Mutating a minibinder against the ribonuclease P protein component of Chthonomonadales

The binder covers a surface of the Chthonomonadales ribonuclease P protein component where helices and strands present aromatic and aliphatic side chains alongside lysines and arginines.

Target sequence: MLPALNRLRKNRDFRTAYAKGRSHVHPLAVLYILKRRQTEDRLGKPVTGIRIGFVVSKKQGKAVVRNRIKRRLREAIRQGKTLGVTSNLDLIFVGRSGLKDASWSEIQTAIDDLLQRGGLKEARGASPDTNSP

Starting 75-residue binder: GEEEEKELAEAAKALVEKLAEQGVEEPEAILDHILDMAEEALEKGDENDPIIEFAYLVAANSPEFKKKLEELMAQ

Folding the sequences together gives this model.
Amino acid sequence: MLPALNRLRKNRDFRTAYAKGRSHVHPLAVLYILKRRQTEDRLGKPVTGIRIGFVVSKKQGKAVVRNRIKRRLREAIRQGKTLGVTSNLDLIFVGRSGLKDASWSEIQTAIDDLLQRGGLKEARGASPDTNSP
Amino acid sequence: GEEEEKELAEAAKALVEKLAEQGVEEPEAILDHILDMAEEALEKGDENDPIIEFAYLVAANSPEFKKKLEELMAQ
Repeated sequence: MLPALNRLRKNRDFRTAYAKGRSHVHPLAVLYILKRRQTEDRLGKPVTGIRIGFVVSKKQGKAVVRNRIKRRLREAIRQGKTLGVTSNLDLIFVGRSGLKDASWSEIQTAIDDLLQRGGLKEARGASPDTNSP
Repeated sequence: GEEEEKELAEAAKALVEKLAEQGVEEPEAILDHILDMAEEALEKGDENDPIIEFAYLVAANSPEFKKKLEELMAQ
């Protein structure tokens, strides 16, 4: 589980990432990646590492359903073994309409693909023993 | 200030251009989130929240989103 300190919550942070971040699109989700300009929180403490926002719109269901989808997204990211990126990055995973009907395997594949294309995970075939692309 | 307003307008334009590049891909999820955030700001009575102006700027270049935003504001 990501600790609460690693969650992106403010409207300004989402808006900035959507506008200025680079994006990668998968049929199940969109990943926005933004290098943060600000390195301190409102208390003056350093903000380092990765903050992650999970967006599932009200159209996809009631709160219980949306929270379950967000939990599955969060777990898939945790299992994706994000490389030790030290930069000030904001990530937003935006669920698309097909996500609620996706199998766990499909969600894991989508998240791994997005993380790899975003430079946050090594490709599966990075070692010589695994020649997968 | 004036710098923040300029940045807001530039951000909205950049987002609309990015979404237009995707064509029929589903940008609706991002737009739906923007609408949700604008709705929350209105419910809090913060009519000057930058997310509301951002939503209008995005709507200027997205007819489908404009319709949804107008429906929200008519409530």

No experiment stands behind the structures or outcomes described here; all are computed predictions. Initially, the binder's second helix lies against target Phe14, Tyr18, Tyr32 and several valines, and forms salt bridges with target Lys58 and Lys59. Its first and third helices meet target Arg15. Each trial modifies the current lead, the best design so far.

Trial 1. L15V/I30V shortens binder Leu15, which touches target Tyr18, and Ile30, which touches target Tyr18, Val30, Tyr32 and Val94. The binder ends up with better predicted binding and becomes the current lead. Its Val15 adds target Ala19, while position 30 loses target Val30. Smaller side chains may let the helices settle closer, though this trial cannot separate the two mutations.

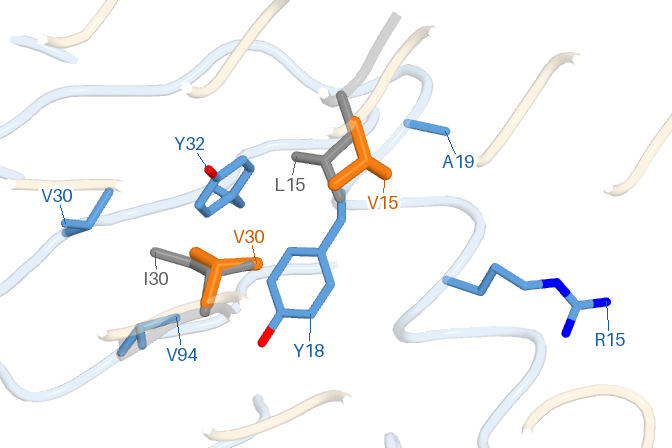
L15V/I30V near target Tyr18, Ala19, Tyr32 and Val94, with old side chains gray, new ones orange and target residues blue. Dashes in these pictures mark polar contacts in a single prediction; the description keeps to bonds found in a majority of the models.

Trial 2. K18N/H33K replaces binder Lys18, which contacts target Ala19, Lys20 and the Gly21 backbone, and His33, which nestles against target Phe14, Tyr18 and Val55 and hydrogen-bonds to that tyrosine. The variant is predicted to greatly underperform the current lead. No reliable pose emerges, perhaps because a flexible, charged lysine substitutes poorly for a ring among aromatics.

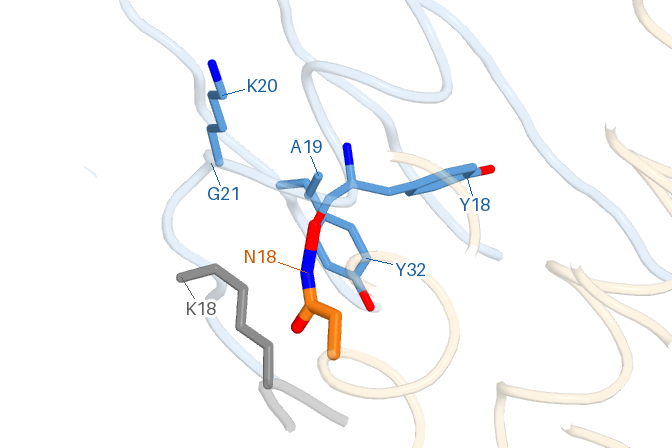
K18N beside target Ala19, Lys20 and Gly21.

Trial 3. Q22L/L57A changes binder Gln22, which hydrogen-bonds to target Ser23 and Tyr32 and touches Val25, and binder Leu57, which has no persistent target contact. The pair improves modelled binding and is carried forward. Leu22 keeps only target Val25, and Ala57 makes no lasting contact. Elsewhere, binder Ile34 reaches target Tyr18 and binder Glu43 pairs with target Lys58, possibly outweighing the lost hydrogen bonds.

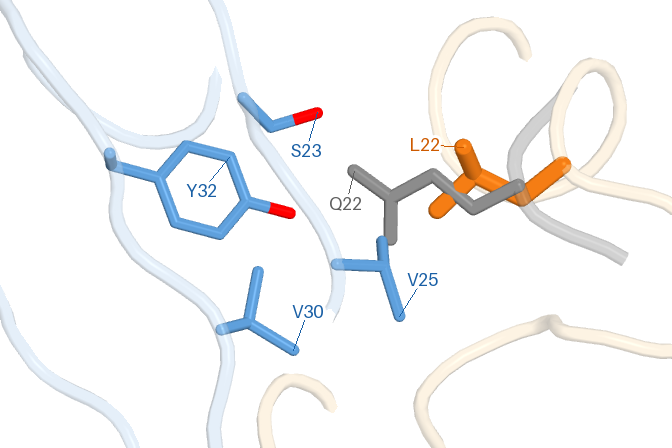
Q22L beside target Ser23, Val25 and Tyr32.

Trial 4. K18N/H33D alters binder Lys18, lying along target Ala19 to Gly21, and His33, seated against target Phe14, Tyr18 and Val55. For this variant, computed affinity declines sharply. Asn18 hydrogen-bonds to the target's Ala19 backbone. Asp33 retains target Val55 and the hydrogen bond to Tyr18 but loses the aromatic packing, suggesting that this bond alone is insufficient.

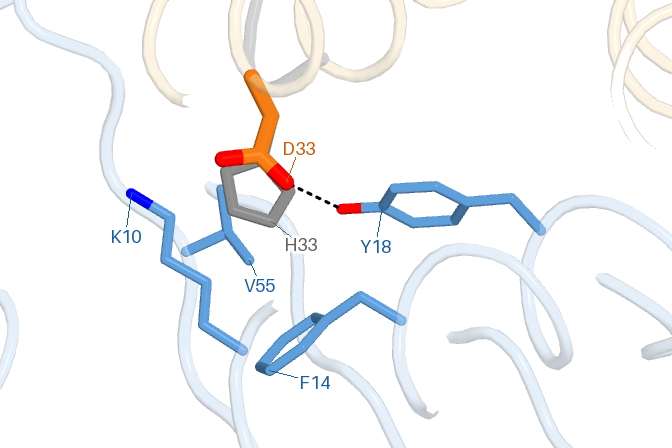
H33D among target Phe14, Tyr18 and Val55.

Trial 5. V30M/E39D lengthens binder Val30, resting on target Tyr18 and Tyr32, and shortens Glu39, salt-bridged to target Lys58. There is reason to expect much weaker binding. The binder cannot be placed confidently; methionine may crowd the tyrosines, or aspartate may fall short of the lysine.

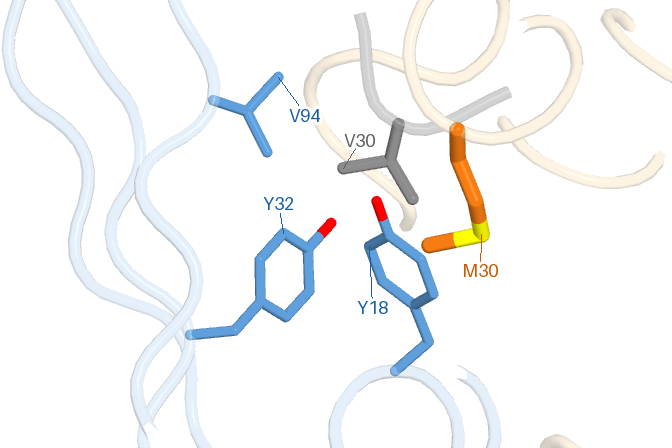
V30M beside target Tyr18, Tyr32 and Val94.

Trial 6. L8M/H33W exchanges binder Leu8, against target Arg15, and His33, against target Phe14, Tyr18 and Val55. The pair is predicted to be highly detrimental to binding. Without a dependable pose, one can only infer that tryptophan may be too large for the histidine's site.

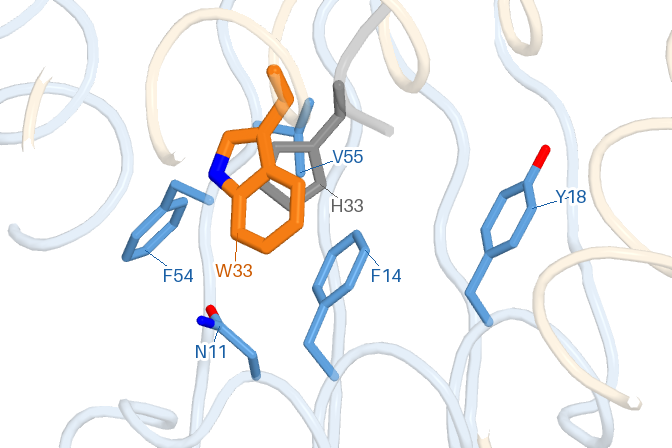
H33W among target Phe14, Tyr18 and Val55.

Trial 7. E26K reverses the charge of binder Glu26, a loop residue that grazes target Arg96. The binder ends up binding better in the prediction and becomes the current lead. Lys26 also only grazes that arginine, but binder Pro27 now rests against it, while binder Ile51 leaves target Arg15. A loop adjustment may contribute, since the lysine's own contacts do not explain the gain.

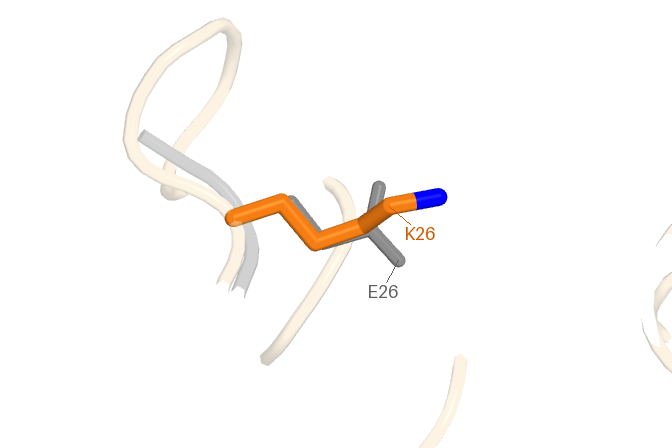
E26K, with no target residue near enough to draw.

Trial 8. H33D alone replaces the binder ring lodged against target Phe14, Tyr18 and Val55. The binder bearing it is predicted to fall far behind the current lead. It adopts a different pose, with Asp33 touching target Ser57 instead. This isolated mutation suggests that histidine anchors the binder in a largely nonpolar site ill suited to a carboxylate.

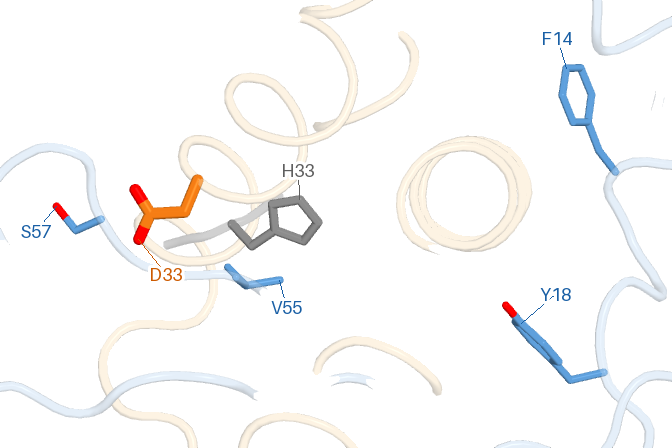
H33D with target Phe14, Tyr18, Val55 and Ser57.

Trial 9. V15L restores leucine where binder Val15 touches target Tyr18 and Ala19. The mutation makes modelled binding worse. Leu15 holds only the tyrosine, and binder Pro27 loses target Arg96. The compact valine apparently fits better, which supports a contribution from L15V in trial 1.

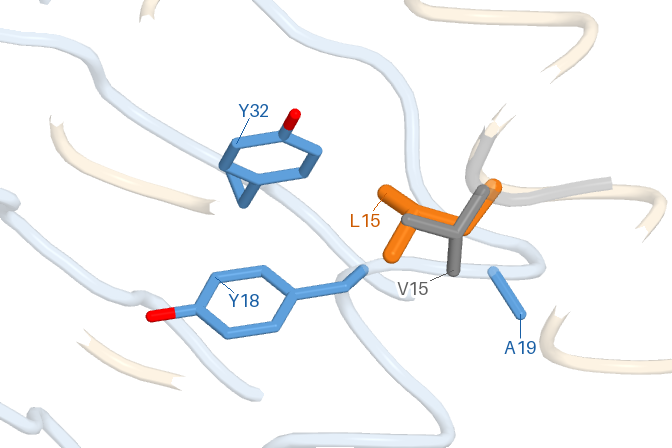
V15L beside target Tyr18, Ala19 and Tyr32.

Trial 10. L8F/L19Y puts aromatics in place of binder Leu8, on target Arg15, and Leu19, which skims target Tyr32. Predicted affinity declines steeply. Phe8 finds no stable contact, Tyr19 remains marginal, and binder Ile51 moves from target Asn11 to Arg15. The rings seem to add bulk without useful packing.

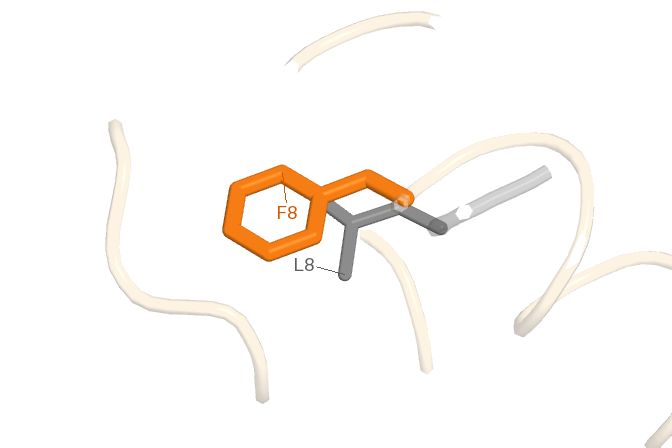
L8F, with the old binder laid onto the new pose and no target residue within drawing range.

Trial 11. E25M/D36A removes two binder acids: Glu25, which brushes target Val25 and Arg96, and Asp36, which touches target Ser57 and Lys58 and hydrogen-bonds to the latter's backbone. Binding is expected to be far weaker. No trustworthy pose results. Alanine cannot reproduce the aspartate's hydrogen bond, a plausible cause that is not tested separately.

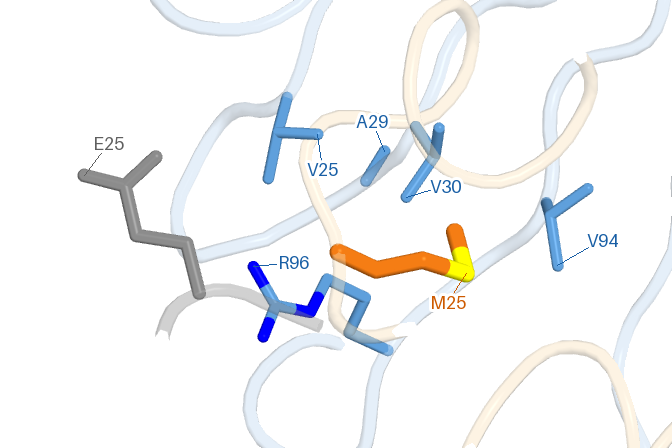
E25M laid onto the earlier design's pose, near target Val25, Val30 and Arg96.

Trial 12. K18H/K26P replaces binder Lys18, on target Ala19, and Lys26, at the fringe of target Arg96. Relative to the current lead, the pair is computed to be strongly detrimental. His18 only skims target Ser23 and Tyr32, Pro26 has no lasting contact, and binder Pro27 loses target Arg96. Either lost first-helix packing or a stiffened loop could be responsible.

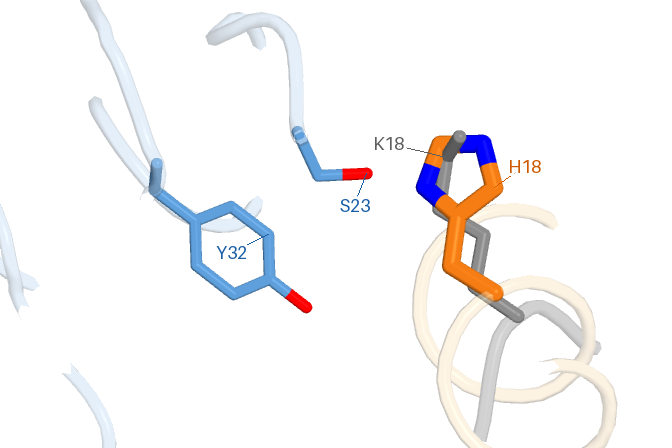
K18H near target Ser23 and Tyr32, with the old binder laid onto the new pose.

Trial 13. A11T/L22E changes binder Ala11, just within reach of target Ala19, and Leu22, on target Val25. The binder ends up with much worse predicted binding. Thr11 meets target Arg15 and Glu22 hydrogen-bonds to target Ser23, but binder Pro27 leaves target Val30 and Arg96. As in trial 3, nonpolar packing here may be worth more than hydrogen bonding.

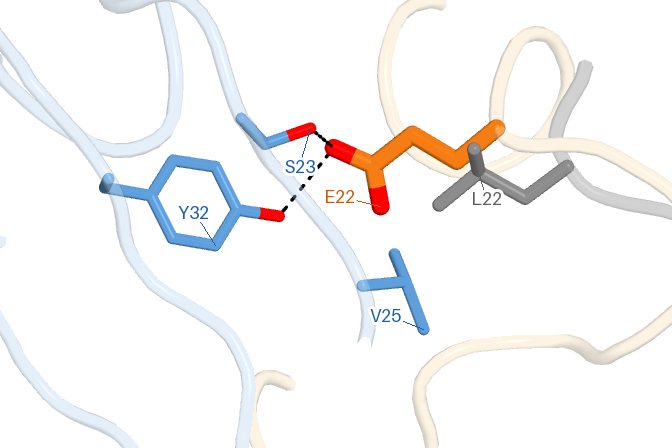
L22E beside target Ser23, Val25 and Tyr32.

Trial 14. E25D/F54A shortens binder Glu25, in glancing contact with target Val25 and Arg96, and Phe54, which lies against target Arg15. The variant is predicted to trail the current lead by a wide margin. Its pose is uncertain. Aromatic rings pack well against arginine, so losing one may matter, although E25D could also contribute.

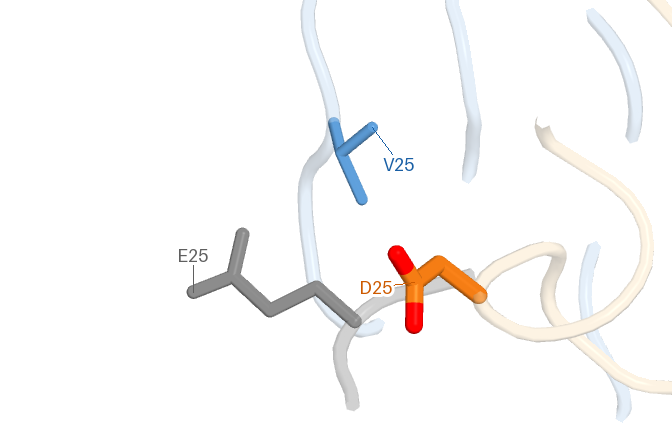
E25D laid onto the earlier design's pose, near target Val25.

Trial 15. V15D/A29I alters binder Val15, on target Tyr18 and Ala19, and Ala29, which scarcely reaches target Val94 and Gly95. The mutations make computed binding far worse. The pose shifts: Ile29 engages target Val30, Val94 and Arg96, but binder Leu8, Ala14, Asp15 and Lys18 lose their packing. Charge at position 15 or bulk at 29 may displace the first helix.

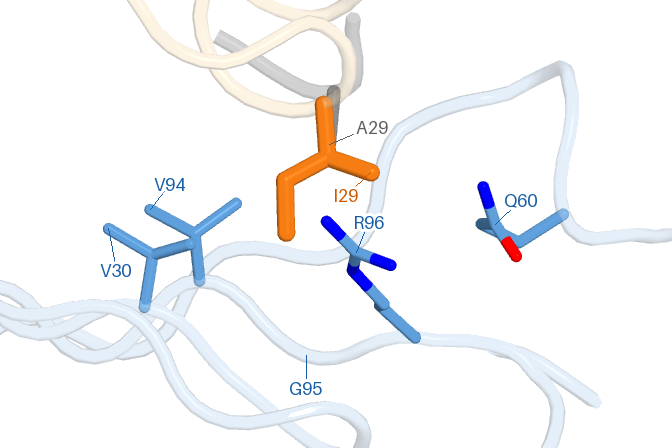
A29I near target Val30, Val94, Gly95 and Arg96.

Trial 16. A14G/D49P changes binder Ala14, against target Ala19, and loop residue Asp49, which brushes target Asn11. For this variant, predicted affinity declines. Gly14 hardly reaches the alanine, Pro49 has no stable contact, and binder Leu8 loses target Arg15. Glycine may cost both packing and helix stability, while proline may reshape the loop.

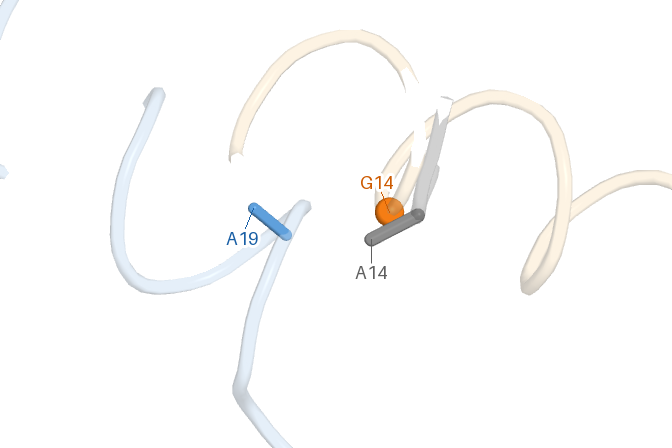
A14G beside target Ala19.

Trial 17. L8R/A11G replaces binder Leu8, on target Arg15, and Ala11, lightly touching target Ala19. There is reason to expect weaker binding. Gly11 stays peripheral, while Arg8 brings a positive charge near target Arg15, probably trading packing for repulsion.

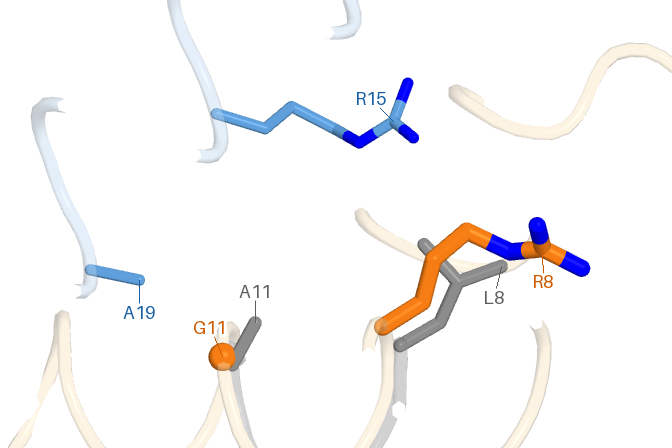
L8R/A11G beside target Arg15 and Ala19.

The best design is the lead from trial 7, carrying L15V/Q22L/E26K/I30V/L57A. It has a confidently modelled interface and is predicted to bind far better than the starting design.

Final sequence: GEEEEKELAEAAKAVVEKLAELGVEKPEAVLDHILDMAEEALEKGDENDPIIEFAYAVAANSPEFKKKLEELMAQ

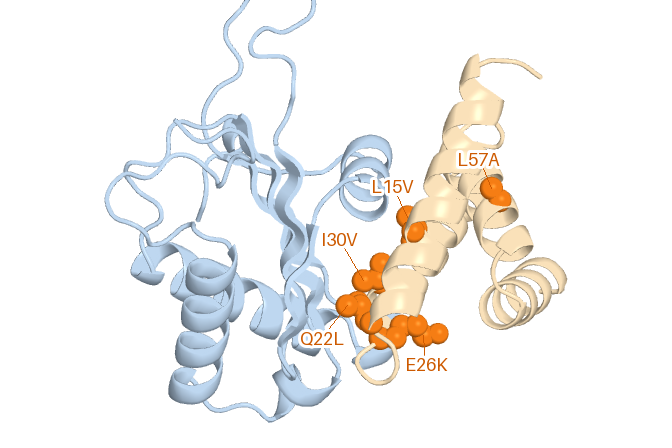
The final complex, with the target pale blue, the binder pale orange and side chains that differ from the start as orange spheres.

The predictions favor a binder built around target Phe14 and Tyr18. On the binder's second helix, His33 offers both ring packing and a hydrogen bond, supported by nonpolar Val30, Ile34 and Met37. Its acidic Asp32, Asp36 and Glu39 engage target Lys58 and Lys59, though none is tested alone. On the first helix, small nonpolar Ala14 and Val15 fit against target Ala19, joined by binder Lys18. At the edges, the favored design sets Leu8 and Phe54 on target Arg15, Leu22 on target Val25 and Pro27 on target Arg96, with lysine preferred to glutamate at binder position 26.

The clearest things to avoid in the binder are aspartate at 33 and leucine at 15. Paired mutations argue more tentatively against other replacements of His33, added bulk at 8, 29 or 30, acids at 15 or 22, arginine at 8, glycine in the first helix, and trimming Asp36 or Phe54 to alanine.